# Tuning a minibinder against a DUF3263 protein

A tyrosine sits at the heart of this site, its aromatic ring offering a nonpolar landing place on a surface rich in arginine. It belongs to a DUF3263 domain-containing protein from Micrococcales, our target. Every structure and binding effect here is a prediction from modelled interfaces, with nothing measured.

Target: MALSDRDRSILDFEARWGAHSGAKEEAVRAELSMSPARYYQLLGRIIDSADAVSHDPMLVHRLRRMRAAAERSRAERAAM

Starting 72-residue minibinder: GLKLLEKVIDELEKKYPSKKTRSFLSLISGAFQEAIKNNPEYAKKSEEAEKKMVDDLKNDPGVIKDFEEANK

Co-folded model of the target and the binder:
């Protein structure tokens, strides 16, 4: 399925802003009218879709790698 | 660092033990870790950002509904 207008806006916003920052947090609230928590929740679902890969494969791959690395780090900490 | 946020993330994973929840929370954790690593200005103020994120994770209705649905 094609990305919704909201999902495309979120993915394009991520492409423009890149790495998390205080400025990005403020922009999410001001431009997208949502909390940064909700933003990342939606972004996480978006990047698991085939339509997101088709739209911006390099961004999606980078975000998936970041998430996987964090998941491994957290799993290692919990196993100690 | 991220002591407050990681503590809350651990609590949420226990309360909502699904792969989707873990995946979402790992994205947040990764984003904050990269910001702190790469941005000294952010790292100095990261505790306030952590508090805001924790508040949203506990109180944003859309976030909570999504957690509940992922664990049914």
């Amino acid at each position: 399925m094609a990305l919704s207008d909201r999902d495309r806006s979120i993915l394009d916003f991520e492409a423009r802003w890149g790495a998390h920052s205080g400025a990005k947090e403020e922009a999410v609230r001001a431009e997208l009218s949502m909390s940064p928590a909700r933003y990342y929740q939606l972004l996480g679902r978006i990047i698991d879709s085939a339509d997101a890969v088709s739209h911006d494969p390099m961004l999606v791959h980078r975000l998936r790698r970041m998430r996987a690395a964090a998941e491994r780090s957290r799993a290692e900490r919990a196993a100690m | 660092g991220l002591k407050l946020l990681e503590k809350v993330i651990d609590e949420l994973e226990k309360k909502y033990p699904s792969k989707k929840t873990r995946s979402f929370l790992s994205l947040i954790s990764g984003a904050f870790q990269e910001a702190i690593k790469n941005n000294p200005e952010y790292a100095k103020k990261s505790e306030e950002a952590e508090k805001k994120m924790v508040d949203d994770l506990k109180n944003d209705p859309g976030v909570i509904k999504d957690f509940e649905e992922a664990n049914k």

The binder's helix 2 lies across that tyrosine, target Y40, and reaches target H20 and M66. Helix 1 presents acids to target R74 and R77, while helices 3 and 4 cover the target from H20 to R45. Each variant carries mutations in the binder and is compared with its parent, the best design so far.

## 1. S23A

For S23A, the predicted result is parity with the parent, which is kept. The serine in helix 2 hydrogen-bonds to target R67, and alanine simply rests against that arginine. The hydroxyl appears dispensable.

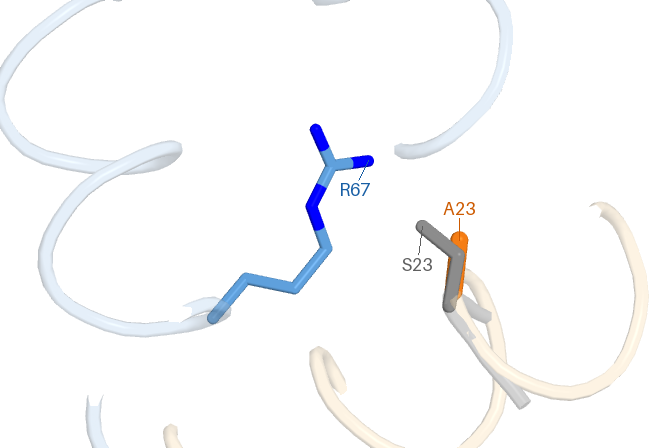
S23A beside target R67, with the old side chain gray, the new one orange and target residues blue. Only one of the repeated predictions is pictured each time, with dashes for its possible hydrogen bonds; the text counts only contacts that most of the models share.

## 2. E6D+D10E

With E6D+D10E, the modelled interface binds about as before, so the parent stays. Both helix 1 acids originally pair with target R74 and R77. The shorter D6 keeps only R77, E10 finds no stable partner, and binder S26 gains a hydrogen bond to R74. Long, flexible arginines may simply accommodate different partners.

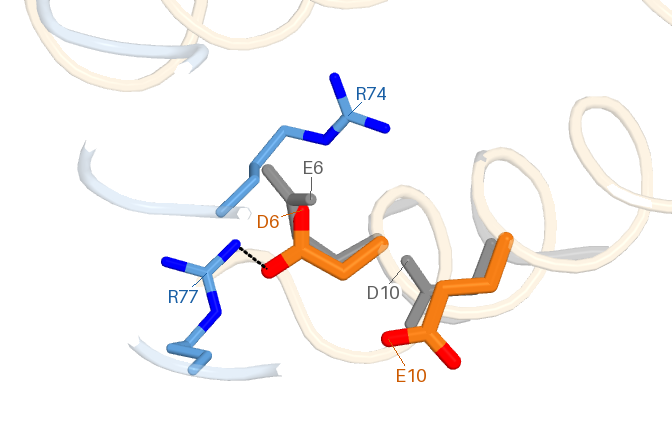
E6D+D10E with target R74 and R77.

## 3. E34R+F67Y

E34R+F67Y makes a roughly equivalent binder in the prediction and is not kept. Position 34 in helix 2 leans on target M66 with either charge, probably through the aliphatic stem of the side chain. Position 67 in helix 4 only grazes target Q41, with or without the hydroxyl.

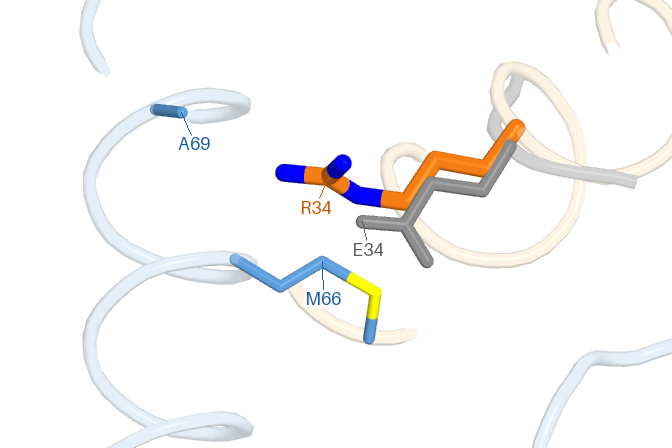
E34R with target M66 and A69.

## 4. E6L+V63E

Introduce E6L+V63E and predicted binding declines, leaving the parent in place. L6 trades its salt bridges for nonpolar contact with target R74. In helix 4, V63 had nestled against target A37, R38 and Q41, with a backbone hydrogen bond to Q41, whereas glutamate only brushes R38 and Q41. Binder D60 also loses target S35, and binder D66 loses target R38. I suspect the charge at 63 unseats this region, though the mutations are not separated.

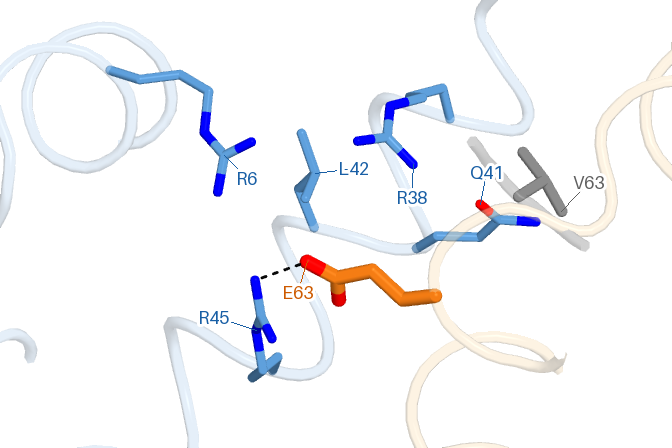
V63E with target R6, R38, Q41, L42 and R45, the old binder superimposed on the new pose.

## 5. S26A+Y42R

According to the prediction, S26A+Y42R holds the target about as well as the parent, which stands. A26 in helix 2 keeps target E71 but lets go of A70. Y42 in helix 3 had hydrogen-bonded to target H20 and E25 and lain along H20 to G22, while arginine makes no lasting contact. Binder M53 now reaches target Y40, but the contacts do not really explain why so much is lost so cheaply.

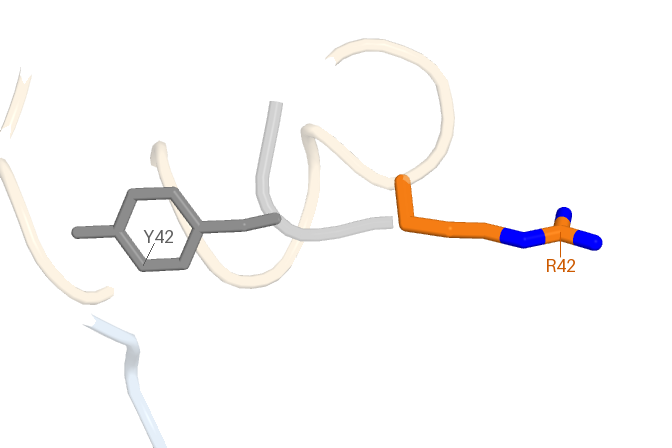
Y42R, with the old binder superimposed on the new pose and no target residue near enough to draw.

## 6. L27K+G62S

Predicted binding after L27K+G62S is reduced, and the pair is dropped. L27 in helix 2 fits among target Y40, L43 and R67; lysine retains only Y40. S62 in helix 4 touches target R38 but lacks glycine's backbone hydrogen bond to it. Binder S23 also swaps target R67 for E71. A positive charge in a greasy spot beside an arginine is a plausible culprit, although G62S may contribute.

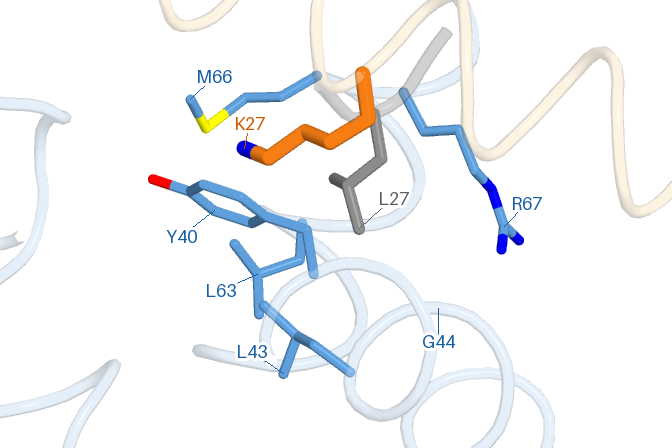
L27K with target Y40, L43, G44, L63, M66 and R67.

## 7. E6A

E6A comes out level with the parent in predicted binding and is not adopted. Alanine gives up the salt bridges to target R74 and R77, and binder S26 picks up a hydrogen bond to R74. The acid at 6 seems expendable, which strengthens the suspicion against V63E in variant 4.

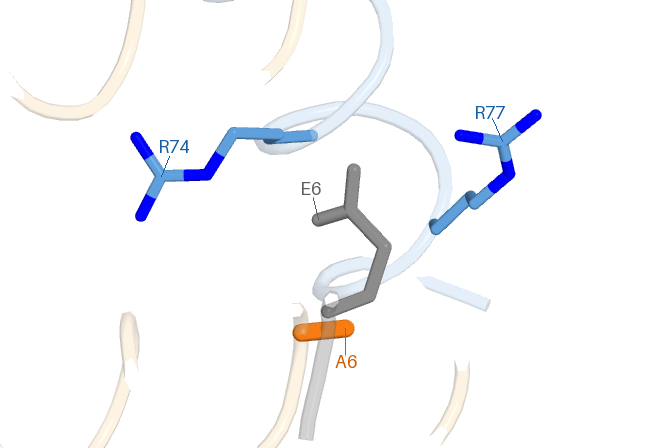
E6A with target R74 and R77.

## 8. E13D+A31L

The E13D+A31L interface is expected to bind much as before, so the parent remains. D13 in helix 1 still pairs with target R74. In helix 2, A31 touched target H20 and Y40; leucine touches Y40 and M66 instead, while binder L27 loses target Y40 and L43. The larger side chain may gain ground only at its neighbor's expense.

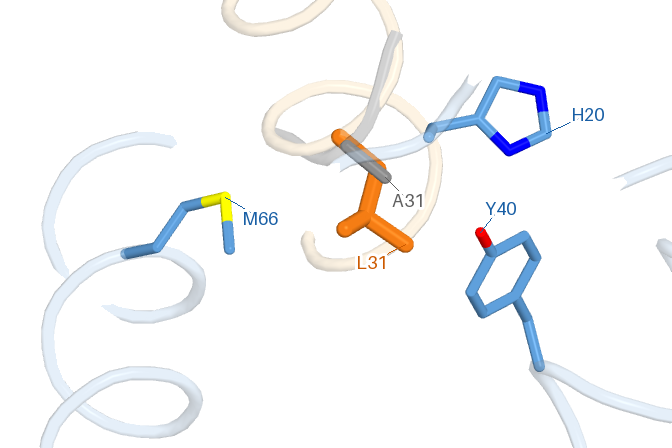
A31L with target H20, Y40 and M66.

## 9. A35D+A49N

Relative to the parent, A35D+A49N makes a poorer predicted binder and is set aside. Position 35 in helix 2 still meets target H20, now with a carboxylate, and N49 in helix 3 settles against target E25, which alanine scarcely reached. Binder Y42 loses hold of H20. A charge may be unwelcome this close to the histidine, but either mutation could be responsible.

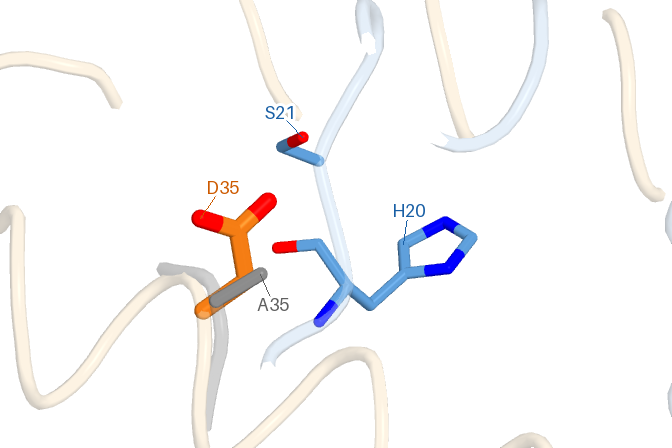
A35D with target H20 and S21.

## 10. G30F+D56M

Bring in G30F+D56M and modelled binding falls, so neither is kept. F30 in helix 2 lies against target M66, which glycine hardly touched. M56 in helix 3 keeps target S35 and A37 and adds P36, but cannot form aspartate's salt bridge with target R29. Binder L27 also loses target Y40, and binder L57 loses target A37. The added nonpolar surface apparently does not repay these losses.

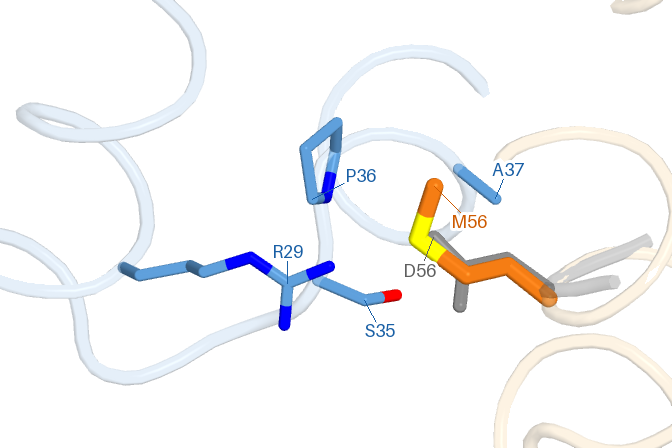
D56M with target R29, S35, P36 and A37.

## 11. L57Y+V63A

The prediction has L57Y+V63A far worse at holding the target, and the parent stays. Y57 in helix 3 contacts target A37, as leucine did. A63 keeps the backbone hydrogen bond to target Q41 but loses valine's side-chain fit against A37, R38 and Q41. That fit probably matters, though a bulky ring beside little A37 could add to the damage.

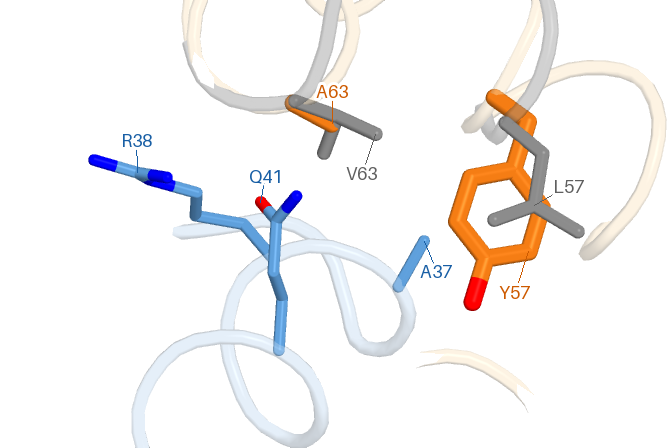
L57Y+V63A with target A37, R38 and Q41.

## 12. A35Y+L57I

Computed binding after A35Y+L57I is weaker, and the variant is discarded. Y35 extends from target H20 to S21, and binder Y42 loses contact with both, suggesting that the rings compete for space. I57 nearly loses target A37. Crowding at 35 and a looser fit at 57 are both credible causes.

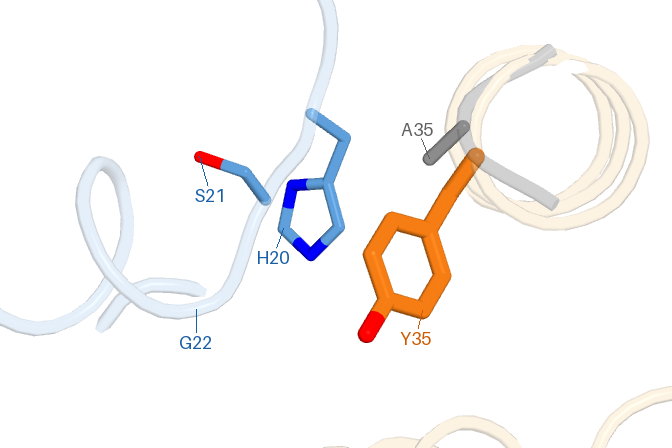
A35Y with target H20, S21 and G22.

## 13. I9L+A31R

For I9L+A31R, the computed result is about even, and the parent is retained. Position 9 in helix 1 exchanges side-chain contact with target R74 for a backbone hydrogen bond. R31 leaves target H20, keeps Y40, touches M66, pairs with E14 and hydrogen-bonds to the G18 backbone. It also approaches the like charge of target K24, and binder Y42 loses its hydrogen bond to H20. The gains and costs may cancel.

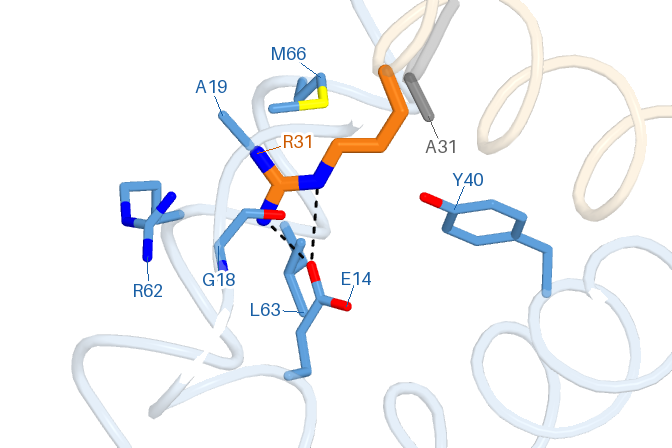
A31R with target E14, G18, A19, Y40, R62, L63 and M66.

## 14. A31V+G62E

With A31V+G62E, the interface is predicted to bind better, and this becomes the parent. Valine keeps target H20 and Y40 and adds M66, a combination neither leucine nor arginine managed, although binder L27 slips off target L43. E62 replaces glycine's backbone hydrogen bond to target R38 with a salt bridge and side-chain contact. A compact hydrophobe and a complementary charge both make chemical sense, so the credit stays with the pair.

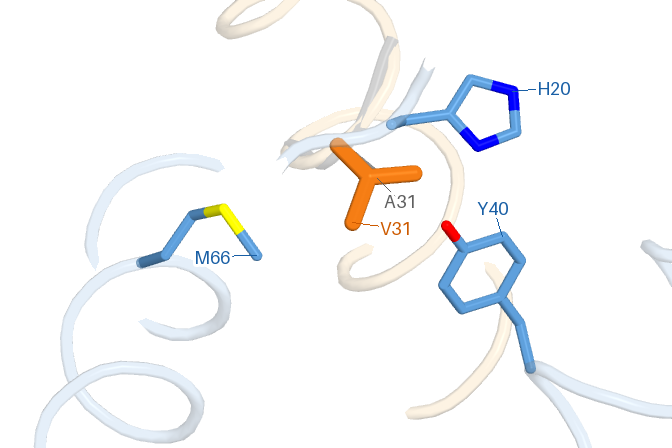
A31V with target H20, Y40 and M66.

## 15. S29L+V63I

S29L+V63I gives a poorer predicted binder than the new parent and is not kept. L29 in helix 2 rests on target R74, which serine only skimmed, and binder E6 loses its salt bridge there. I63 retains target A37, R38 and Q41 but loses the backbone hydrogen bond to Q41, while binder L57 comes off A37. The extra carbon may wedge this region open, though S29L confounds the comparison.

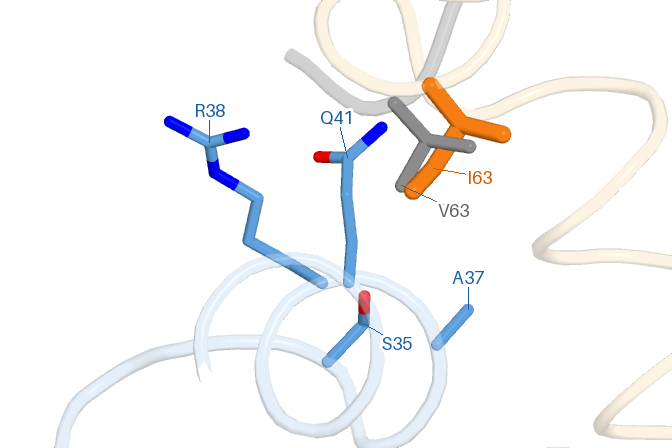
V63I with target S35, A37, R38 and Q41.

## 16. A49H

Introduce A49H and predicted binding improves, so it is carried forward. Alanine was almost out of reach of target E25; histidine lies against it and forms a hydrogen bond. This mutation stands alone, so the gain is its own, probably from placing a donor at the right distance. Asparagine in variant 9 made contact without that bond.

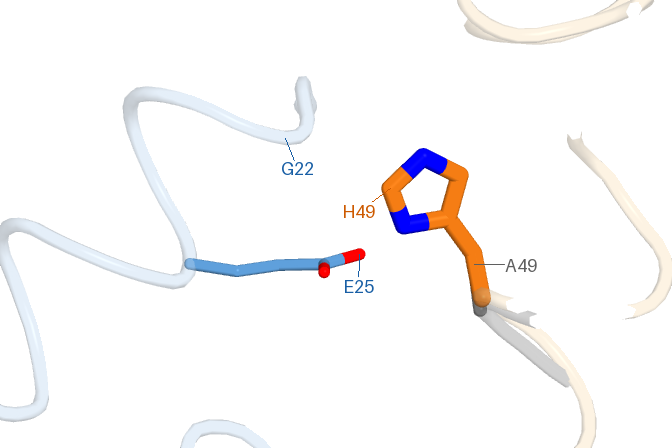
A49H with target G22 and E25.

## 17. R22K+Y42F

According to the prediction, R22K+Y42F holds the target better, and it becomes the parent. K22 in helix 2 gives up arginine's salt bridge to target E71. F42 stays against target H20 and S21 but loses G22 and the hydrogen bonds to H20 and E25. Binder I9 regains contact with target R74. These contacts do not readily explain the gain. Perhaps, with binder H49 serving E25, the hydroxyl no longer repays the cost of shedding its water.

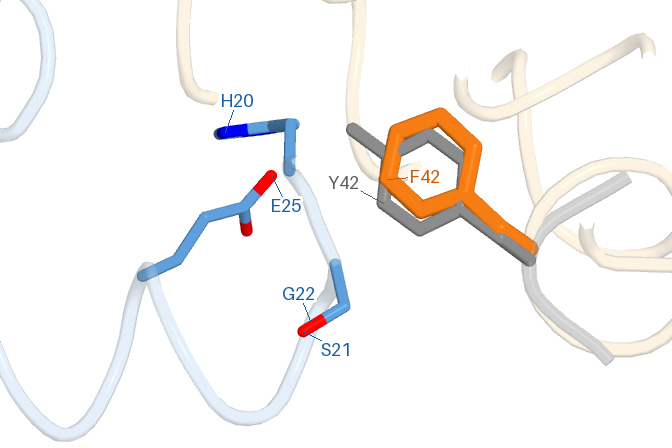
Y42F with target H20, S21, G22 and E25.

## 18. I28V

Predicted binding after I28V is essentially unchanged, and the parent stands. This helix 2 position now only skirts target Y40 with either side chain, so removing a carbon presumably costs little.

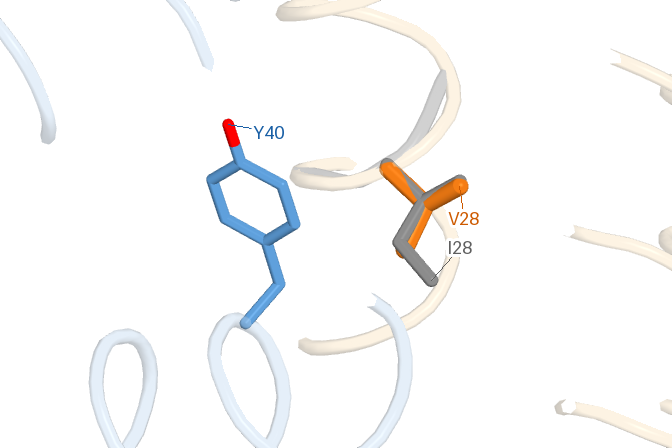
I28V with target Y40.

## 19. S26Q+V63I

For S26Q+V63I, the predicted result is a loss, and the parent is kept. Q26 contacts target E71 as serine did, and binder L27 recovers target L43. I63 again keeps its neighbors but loses the backbone hydrogen bond to target Q41. The same defect alongside different partner mutations points toward isoleucine, without proving the case.

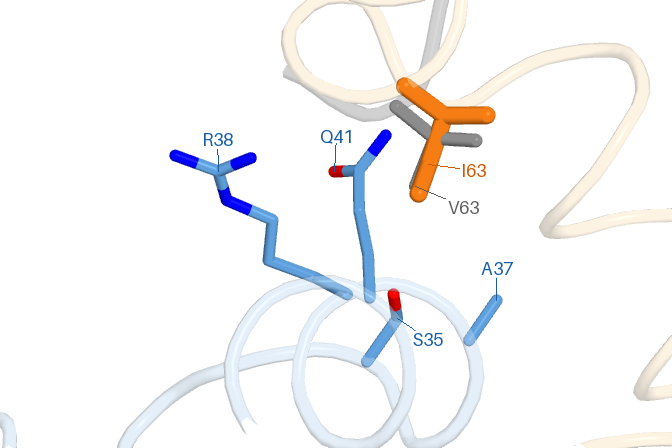
V63I with target S35, A37, R38 and Q41.

## The final design

The best design is variant 17, carrying R22K+A31V+Y42F+A49H+G62E. Its predicted binding is far better than that of the start, and its interface is modelled with confidence.

Final sequence: GLKLLEKVIDELEKKYPSKKTKSFLSLISGVFQEAIKNNPEFAKKSEEHEKKMVDDLKNDPEVIKDFEEANK

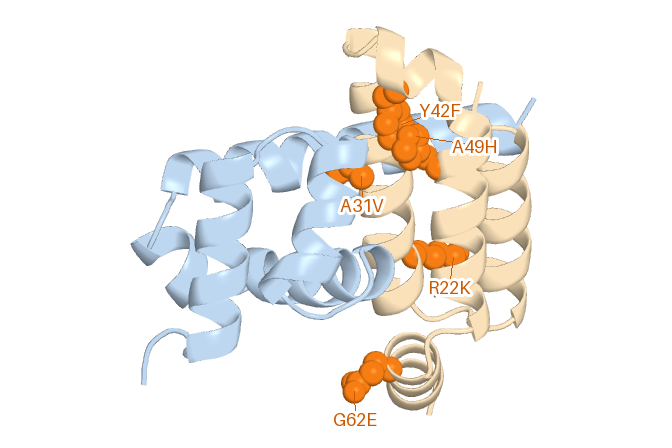
The final complex, with the target pale blue, the binder pale orange and side chains that differ from the start as orange spheres.

## What this target wants

The predictions favor a closely fitted nonpolar center, with binder F24, L27 and V31 around target Y40 and V31 also spanning target H20 and M66. Near H20, they favor a small residue at binder position 35 and accommodate phenylalanine at 42. Around target A37, R38 and Q41, they favor binder L57 and especially V63. Every variant replacing that valine fares worse, whether with a smaller, larger or charged residue, although each carries another mutation.

At the rim, the favored design offers complementary polar groups: binder H49 to target E25, D56 to R29, E62 to R38, and D66 to R38 and R45. Of these, only H49 is tested alone. The helix 1 acids facing target R74 are more forgiving, as are binder positions 23, 28 and 34.

The predictions argue against charge at binder positions 27, 35 or 63, against bulk at 35, and against trading the acid at 56 for a hydrophobe, all inferred from paired mutations. They favor side chains that add a contact while leaving the central fit largely intact.